# Minibinder substitutions against Clostridia thioredoxin

Target, thioredoxin from Clostridia: MAIITVTEQNYEAIVLKAERPVLVDFWAPWCGYCRRIAPALEKVAEQREGDLVVAKINADEEPELLRKNGVELLPTLKLFRNGESKGQIVAPGTKAEIDAFIQESLGG

Starting minibinder: QSEKEKEYEVLKSLEKDLPKMSSKEAKKAFKKNKKALENLAKKSPEAREIAKDFIDYAYEEKDISENSIKSFAFELKQFLKLLQ

A model of the two together, with the target as the first chain:
């Protein structure tokens, strides 16, 4: 499953009202750390197809969504479940960190 | 005071000021400090990649958000750490 681009227009439907958990990547084109984790996020989206939606929000195009979510630093990953943020991780550097964050956020 | 030490101190001051800047102000600051970024980035391949991001942005036509400018400030802090 491809990573879904989220904007103000589809944020509620894709993120808040999703039936599956949604991993949201708050990113920007000129963010070096964001580019470095992009391949890891693509692998997560492929490996988790069917049980996790992966989405991205461009900070330069959607600043209100970042403000609503309290996101200041990039990249920030948030996991949403049943319309609620279940956690966040700021500037993860590896796929292993992202995988651990997902596991911890989805609970025990 | 070596030239590299002076360049380091200018960039350290920029790192502190950057989160307060507009996109246009940040671009101007990176253009002004292009030589310092290039000279200091010779320290490592990682420093070169970070410096390239700042220089490419400086000449980009589109403006960026405050969140992205804060991300640049964070990256500049990491760039400076690589020089120590």

All structures and binding changes here are computed predictions, not experimental observations.

1. The first mutant carries Ser68Ile and Phe72Val, both in binder helix 4. Ser68 hydrogen-bonds to target Asp60, and Phe72 rests against target Trp30. Relative to the parent sequence (the best design so far, replaced only when a mutant outperforms it), the pair is predicted to make a poorer binder. No reliable bound structure emerges. Isoleucine lacks a hydroxyl for the aspartate and valine offers the tryptophan less surface, so either could be responsible.

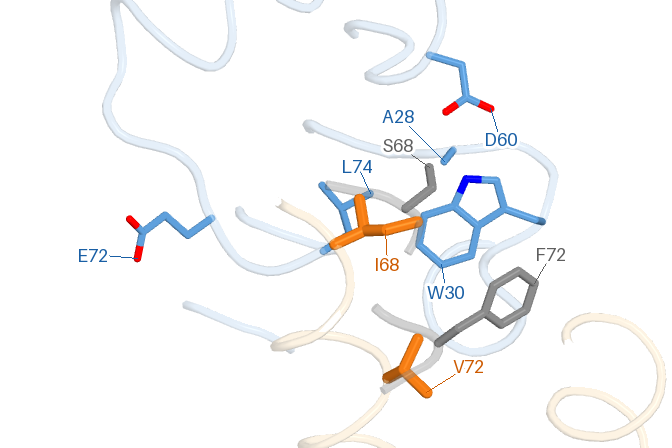
Ser68Ile and Phe72Val near target Trp30 and Asp60, with old side chains in gray, new ones in orange and target residues in blue. Throughout, dashed lines are the polar contacts of just the one model drawn; the discussion ignores those that don't recur across predictions.

2. Asp56Trp and Glu60Lys, in binder helix 3 and the loop after it, replace residues lying against target Trp30, while Phe74Asn in helix 4 replaces a ring on target Tyr33. In the prediction, the set seems to diminish affinity. The mutant cannot be placed with confidence, leaving added bulk, reversed charge and the missing ring all as possible causes.

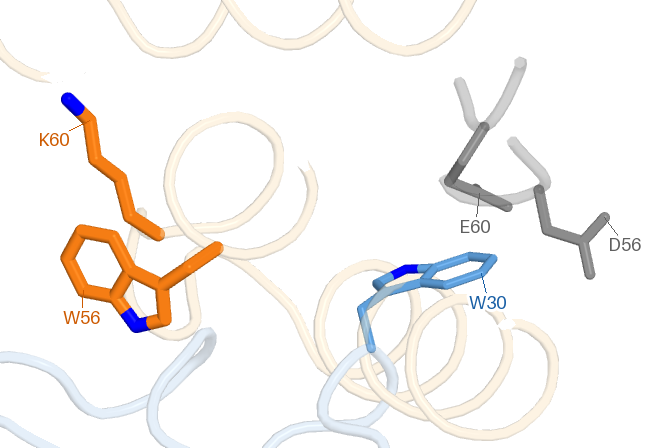
Asp56Trp and Glu60Lys beside target Trp30, with the mutant laid onto the parent's pose.

3. Asn67Phe and Gln78Trp both fall in binder helix 4. Asn67 sits against target Leu66 and Leu74 and hydrogen-bonds to the backbone of target Val71 and Glu72, while Gln78 only grazes target Tyr33. The modeled complex suggests that the pair tightens binding, and this mutant becomes the parent sequence. Phe67 spreads over target Ala59, Pro63, Leu66, Glu72 and Leu74, whereas Trp78 makes no lasting contact. Binder Ser65 gains a bond to the target Ala59 backbone, and binder Lys70 loses its salt bridge to target Glu72. Covering a largely nonpolar patch may repay the lost polar bonds.

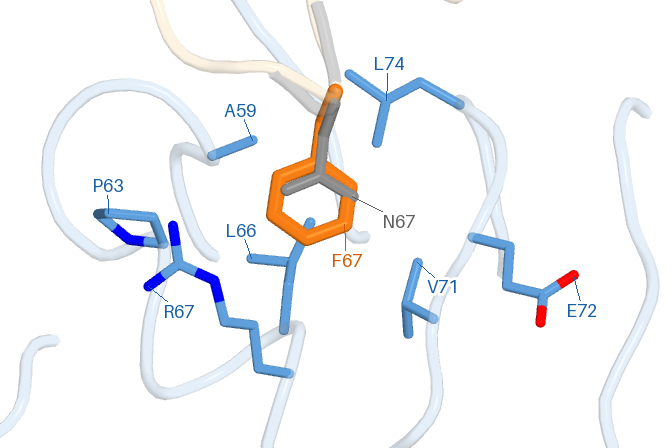
Asn67Phe among target Ala59, Pro63, Leu66, Val71, Glu72 and Leu74.

4. This mutant combines Phe54Ala, Ser71Thr and Glu75Gln. Phe54, in binder helix 3, has no steady target contact. In helix 4, Ser71 touches target Cys31, and Glu75 bonds to the target Tyr33 backbone and forms a salt bridge with target Arg36. The model indicates that the mutant probably binds better than the parent sequence, and all three substitutions are carried forward. Ala54 stays off the target, Thr71 leans on target Leu74 and bonds to its backbone, and Gln75 lies against target Tyr33, bonding to its backbone and that of Gly32. Binder Glu49 gains a salt bridge to target Arg35, and binder Asp53 and Asp56 gain contacts with target Trp30 as binder Phe72 leaves it. Threonine's pairing of hydroxyl and methyl plausibly suits the leucine site, but the credit cannot be divided.

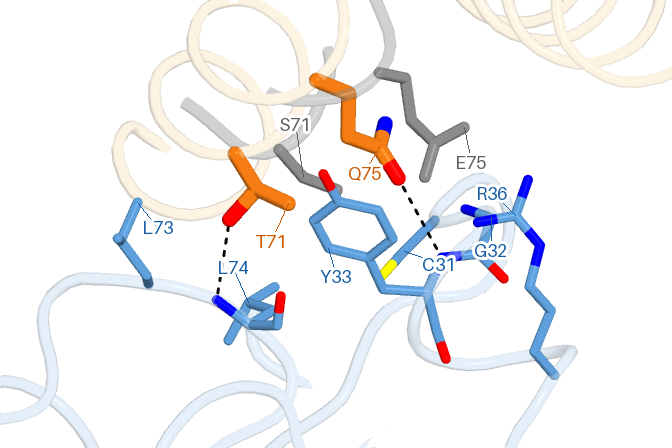
Glu75Gln and Ser71Thr near target Cys31, Gly32, Tyr33, Arg36 and Leu74.

5. Glu46Met, Glu49Thr and Tyr57Gly run along binder helix 3. Glu46 brushes target Arg36, Glu49 forms salt bridges with target Arg35 and Arg36, and Tyr57 rests on target Trp30. Against the parent sequence, the mutant loses heavily on predicted affinity. Met46 has no steady contact, Thr49 only skims target Gly32, and Gly57 hardly reaches the tryptophan. Losing charge pairing and aromatic packing together is a likely explanation, and glycine may also weaken the helix.

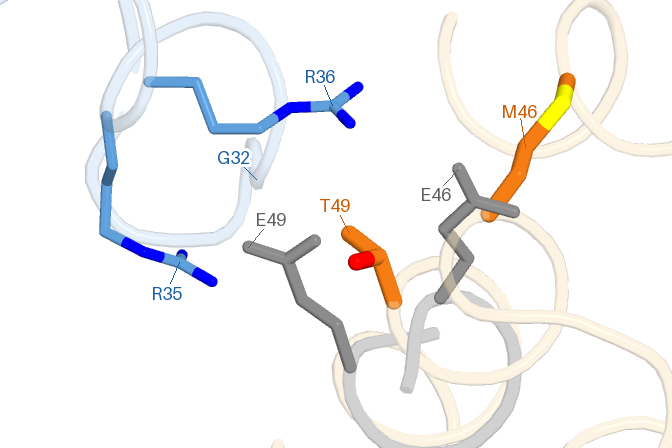
Glu49Thr and Glu46Met near target Gly32, Arg35 and Arg36.

6. The next substitutions are Asp53Ile, Glu60Val and Phe67Trp. Binder Asp53 and Glu60 both touch target Trp30, Asp53 also pairs with target Arg35, and Phe67 covers the patch around target Leu66. Relative to the parent sequence, these changes are expected to make a much poorer binder. Ile53 and Val60 still touch the tryptophan, but the salt bridge is gone. Trp67 keeps most of the patch and bonds to the target Val71 backbone, yet leaves target Ala59, while binder Ser65 and Gln75 lose their backbone bonds to the target. The added nonpolar surface apparently does not replace these polar contacts.

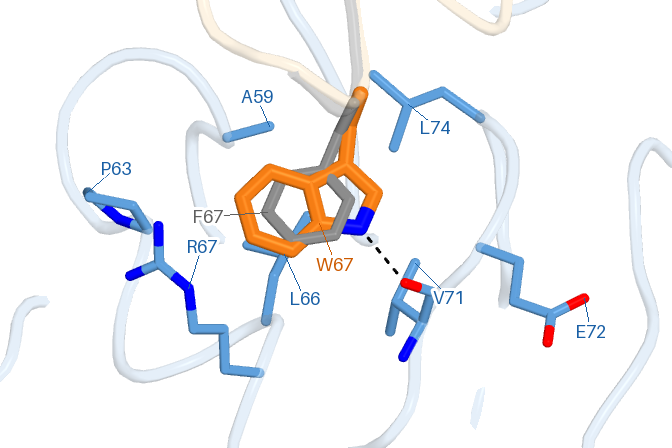
Phe67Trp among target Ala59, Pro63, Leu66, Arg67, Val71 and Leu74.

7. Glu60Asp shortens a binder loop residue touching target Trp30, and Ser68Asp replaces a hydroxyl bonded to target Asp60. The pair seems to diminish predicted affinity sharply. No trustworthy complex is obtained. An aspartate at binder position 68 would face another negative charge and, like the isoleucine of mutant 1, could not donate the hydrogen bond, although neither substitution is tested alone.

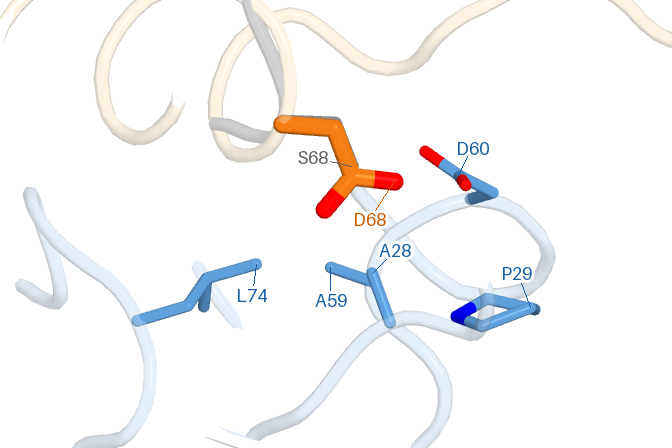
Ser68Asp near target Ala59, Asp60 and Leu74, with the mutant laid onto the parent's pose.

8. Lys62Arg alters a binder loop residue that forms a salt bridge with target Glu61, and Gln75Ser alters the residue bonded to the backbone of target Gly32 and Tyr33. The modeled complex suggests that the pair greatly loosens binding. Arg62 and Ser75 keep only glancing contact with target Glu61 and Tyr33, respectively. Serine is probably too short to span the gap, and arginine, despite keeping the charge, does not reproduce the lysine's pairing.

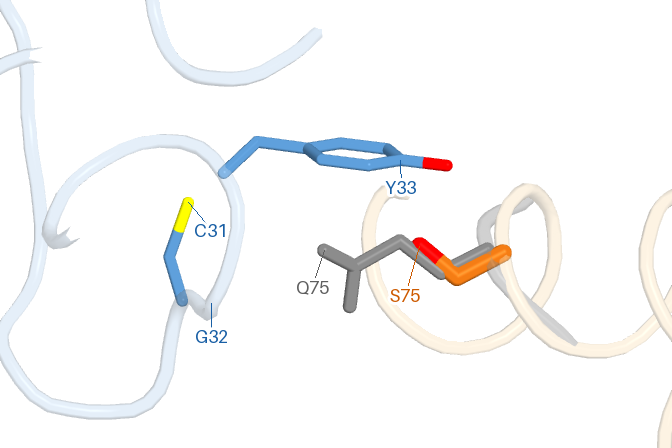
Gln75Ser beside target Cys31, Gly32 and Tyr33.

9. Asp56Thr and Phe74Gln come next. Binder Asp56 touches and hydrogen-bonds to target Trp30, and binder Phe74 lies against target Tyr33 and Leu73. By the model's estimate, the mutant probably binds far worse than the parent sequence. Thr56 keeps the packing without the bond, and Gln74 touches the leucine but not the tyrosine. With mutant 2, this hints that target Tyr33 prefers a ring at binder position 74, though position 56 changes in both.

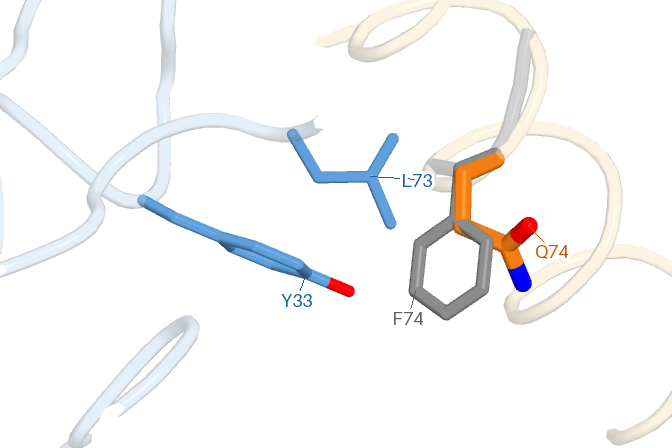
Phe74Gln beside target Tyr33 and Leu73.

10. Glu49Asp and Glu60Asp each shorten a binder side chain while preserving its charge. Glu49 pairs with target Arg35 and Arg36, and Glu60 touches target Trp30. Against the parent sequence, the mutant loses on computed affinity. Binder Asp60 still meets the tryptophan, but Asp49 holds only Arg36, and binder Asp56 and Gln75 lose their bonds to target Trp30 and Gly32. Glutamate's extra length may be what lets position 49 serve both arginines.

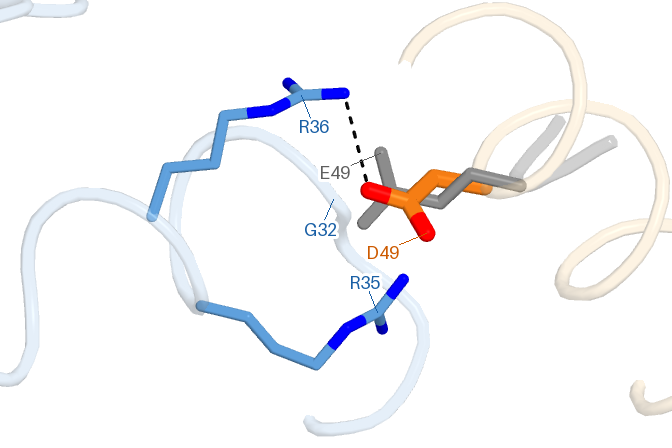
Glu49Asp near target Gly32, Arg35 and Arg36.

11. Tyr57Asn removes a binder ring from target Trp30, and Gln75Tyr replaces the amide bonded to the backbone of target Gly32 and Tyr33. Relative to the parent sequence, the pair is predicted to make a far poorer binder. Asn57 still touches the tryptophan, and Tyr75 rests on target Tyr33 but bonds to the target Leu74 backbone instead. Binder Asp56 and Glu60 come off the tryptophan as binder Ser68 moves onto it, suggesting a less favorable seating around that ring.

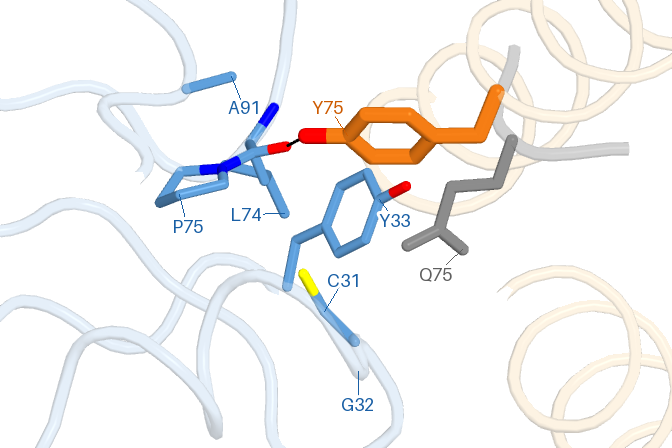
Gln75Tyr near target Gly32, Tyr33, Leu74 and Pro75.

12. Asp56Asn is combined with Phe67Asn and Trp78Gln, which reverse the substitutions of mutant 3. Binder Asp56 bonds to target Trp30, Phe67 covers the patch around target Leu66, and Trp78 has no steady contact. The set seems to enhance predicted affinity and becomes the parent sequence. Asn56 stays against the tryptophan, whose hydrogen bond passes to binder Glu60. Asn67 again bonds to the backbone of target Val71 and Glu72 while touching the nearby leucines, and Gln78 grazes target Tyr33. Position 67 thus appears workable through either nonpolar coverage or backbone bonding. The gain could come from neutralizing position 56, or from the reversions suiting the interface that mutant 4 reshaped.

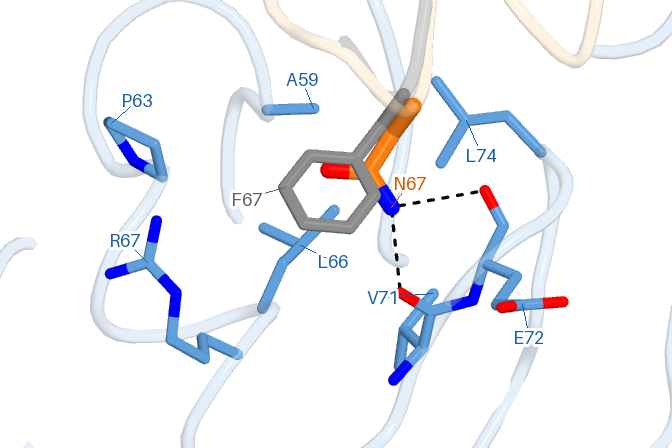
Phe67Asn among target Ala59, Pro63, Leu66, Val71, Glu72 and Leu74.

13. Asn56Lys changes a binder residue on target Trp30, and Asn67Gly removes the side chain bonded to the backbone of target Val71 and Glu72. The modeled complex suggests that binding is much looser than with the parent sequence. The binder's placement is too uncertain to read contacts from. Glycine supplies neither asparagine's bonds nor phenylalanine's surface, but the lysine could equally be at fault.

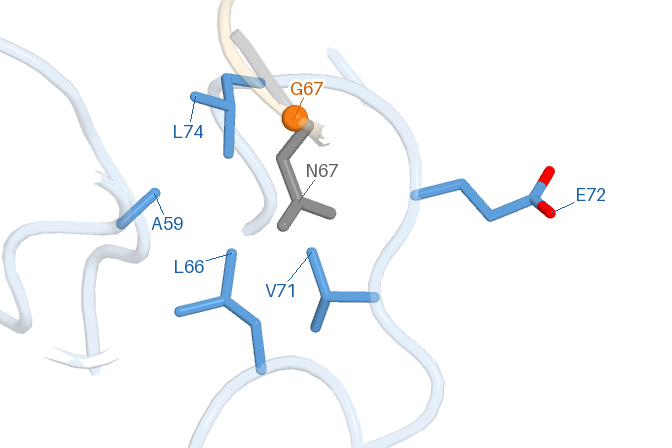
Asn67Gly near target Leu66, Val71, Glu72 and Leu74, with the mutant laid onto the parent's pose.

14. Asn56Lys, at the contact with target Trp30, is now paired with Ile64Asp, at a binder loop residue that skims target Asp60. Computed against the parent sequence, this mutant probably binds far worse. Again no dependable complex forms. The shared lysine casts suspicion on a long, positive side chain at position 56, although Asp64 may also be repelled by the target aspartate.

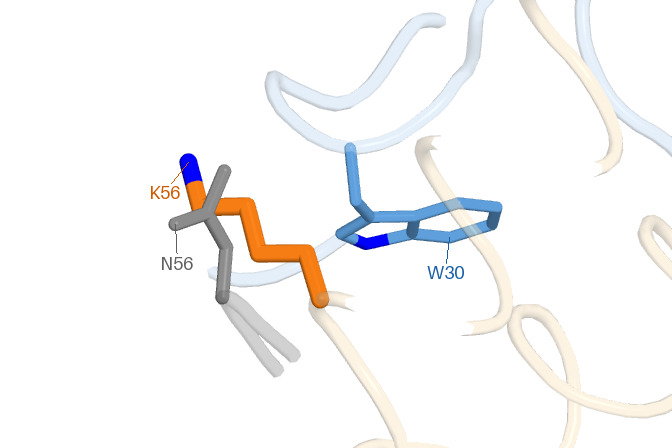
Asn56Lys beside target Trp30.

15. Ser13Gly in binder helix 1 and Lys34Glu in helix 2 replace residues with no steady target contact. Against the parent sequence, the mutant wins on predicted affinity, and both substitutions are kept. The new residues also stay clear of the target, so contacts do not explain the gain. An effect on the binder's fold or overall charge is possible.

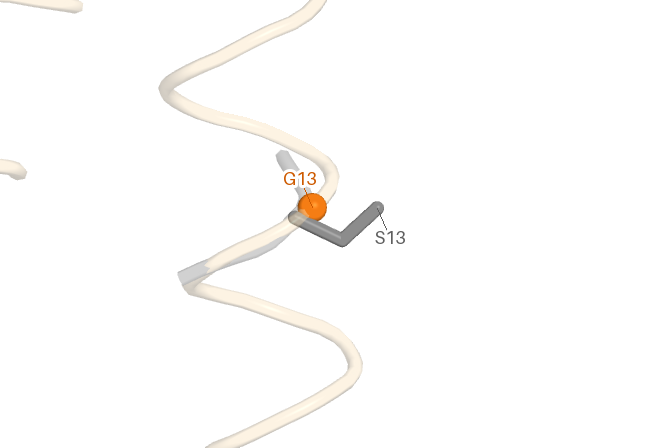
Ser13Gly, with no target residue close enough to be drawn.

16. This mutant carries Asp53Glu, Glu60Gln and Asp63Glu. Binder Asp53 touches target Trp30 and pairs with target Arg35, while in the binder loop Glu60 now only brushes the tryptophan and Asp63 brushes target Asp60. Relative to the parent sequence, the set is expected to make a much poorer binder. Glu53 touches target Trp30 and Cys31 and bonds to the target Gly32 backbone, abandoning the arginine. Gln60 bonds to the tryptophan, and Glu63 remains peripheral. Binder Glu49 also loses target Arg36, and binder Tyr57 loses a bond to target Asp60. As in mutant 6, giving up the salt bridge at position 53 may outweigh the new contacts.

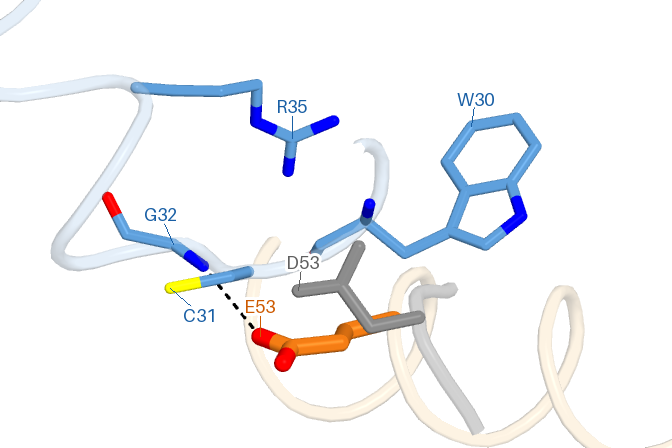
Asp53Glu near target Trp30, Cys31, Gly32 and Arg35.

17. Tyr57Asn and Asp63Glu are tried together. Binder Tyr57 rests on target Trp30 and hydrogen-bonds to target Asp60, which binder Asp63 only skims. In the model, the pair seems to diminish affinity severely. Glu63 changes little, but Asn57 scarcely reaches the tryptophan and misses the aspartate, and binder Asn56 and Ser65 slip off target Trp30 and Ala59. Tyrosine's ability to serve both partners is the likelier loss, consistent with mutants 5 and 11.

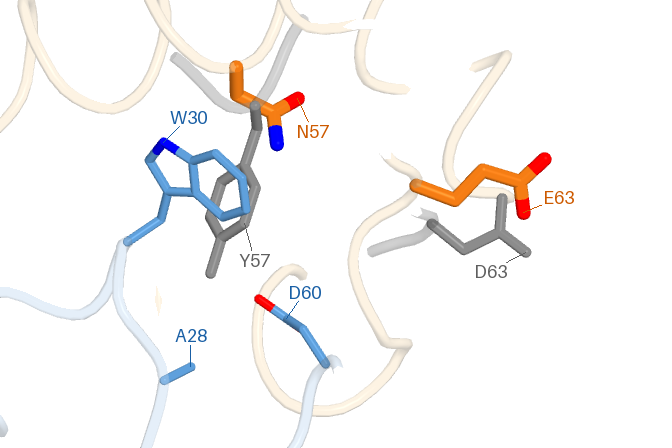
Tyr57Asn and Asp63Glu near target Ala28, Trp30 and Asp60.

18. Asn67Lys and Thr71Ala replace binder residues that both touch target Leu74. Asn67 bonds to the backbone of target Val71 and Glu72, and Thr71 to that of Leu74. The modeled complex suggests that the pair loosens binding greatly. No convincing bound arrangement is found. Alanine has no hydroxyl, and lysine cannot both donate and accept hydrogen bonds as an amide does, so the hold on this target loop probably suffers.

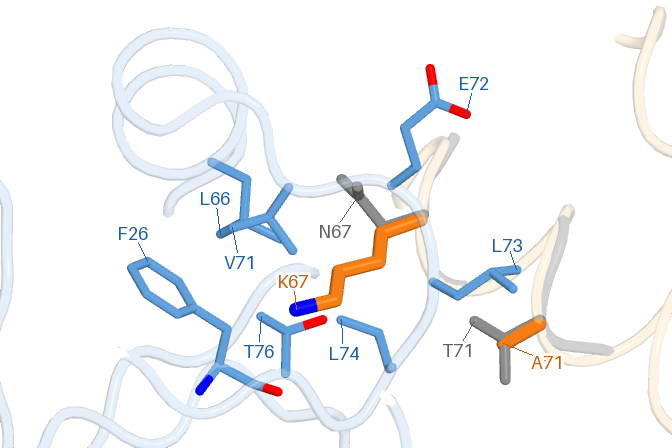
Asn67Lys and Thr71Ala near target Val71, Glu72 and Leu74, with the mutant laid onto the parent's pose.

19. Lys62Ile and Asp63Lys alter neighbors in the binder loop. Lys62 pairs with target Glu61, and Asp63 grazes target Asp60. In the prediction, the mutant probably binds far worse than the parent sequence. Ile62 leaves the target, and Lys63 hardly engages the aspartate despite its opposite charge. Binder Ser68 and Thr71 move onto target Trp30, while binder Asn56 loses it and Tyr57 loses its bond to target Asp60. Moving the positive charge along by one residue apparently cannot replace the salt bridge, whose loss also accompanies mutant 8.

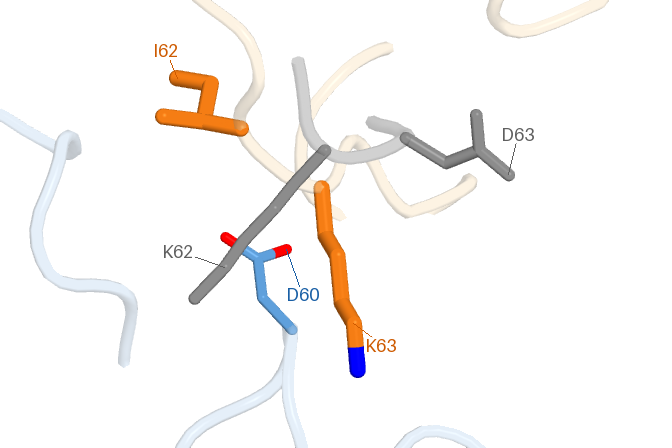
Lys62Ile and Asp63Lys near target Asp60, with the parent laid onto the mutant's pose.

The best design is mutant 15, which has a confidently modeled interface and is predicted to bind far better than the starting minibinder. It retains Ser13Gly, Lys34Glu, Phe54Ala, Asp56Asn, Ser71Thr and Glu75Gln.

Final sequence: QSEKEKEYEVLKGLEKDLPKMSSKEAKKAFKKNEKALENLAKKSPEAREIAKDAINYAYEEKDISENSIKTFAFQLKQFLKLLQ

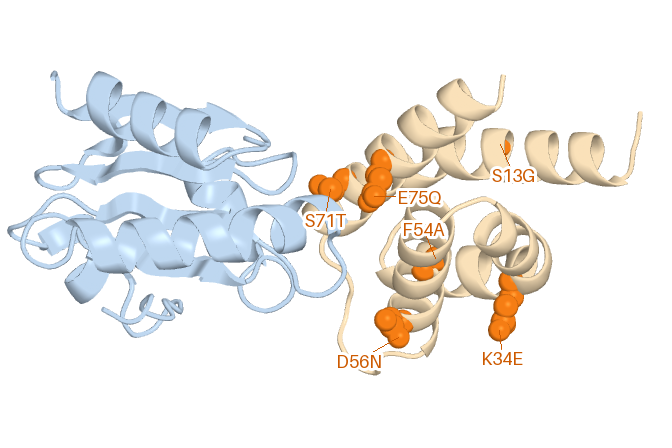
The whole final complex, with the target in pale blue, the binder in pale orange and side chains that differ from the start as orange spheres.

The predictions favor a binder that surrounds target Trp30 with Asp53, a compact residue such as Asn56, and the ring of Tyr57. Target Arg35 and Arg36 call for acids of suitable length: binder Glu46, Glu49 and Asp53. Target Asp60 suits hydrogen-bond donors at binder Tyr57, Ser65 and Ser68, and target Glu61 suits binder Lys62. Along the target loop from Val71 to Leu74, the favored side chains both pack and bond to the backbone, as binder Asn67 and Thr71 do, although phenylalanine is also accommodated at 67. Target Tyr33 is best served by binder Phe74 and Gln75.

Since every mutant changes several residues, the individual preferences remain inferences. The predictions argue against lysine or tryptophan at binder position 56, small residues at 57, glycine or lysine at 67, and losing the hydroxyl at 68 or 71. They also discourage trading salt bridges for nonpolar surface, or assuming that a swap preserving charge will preserve the contact.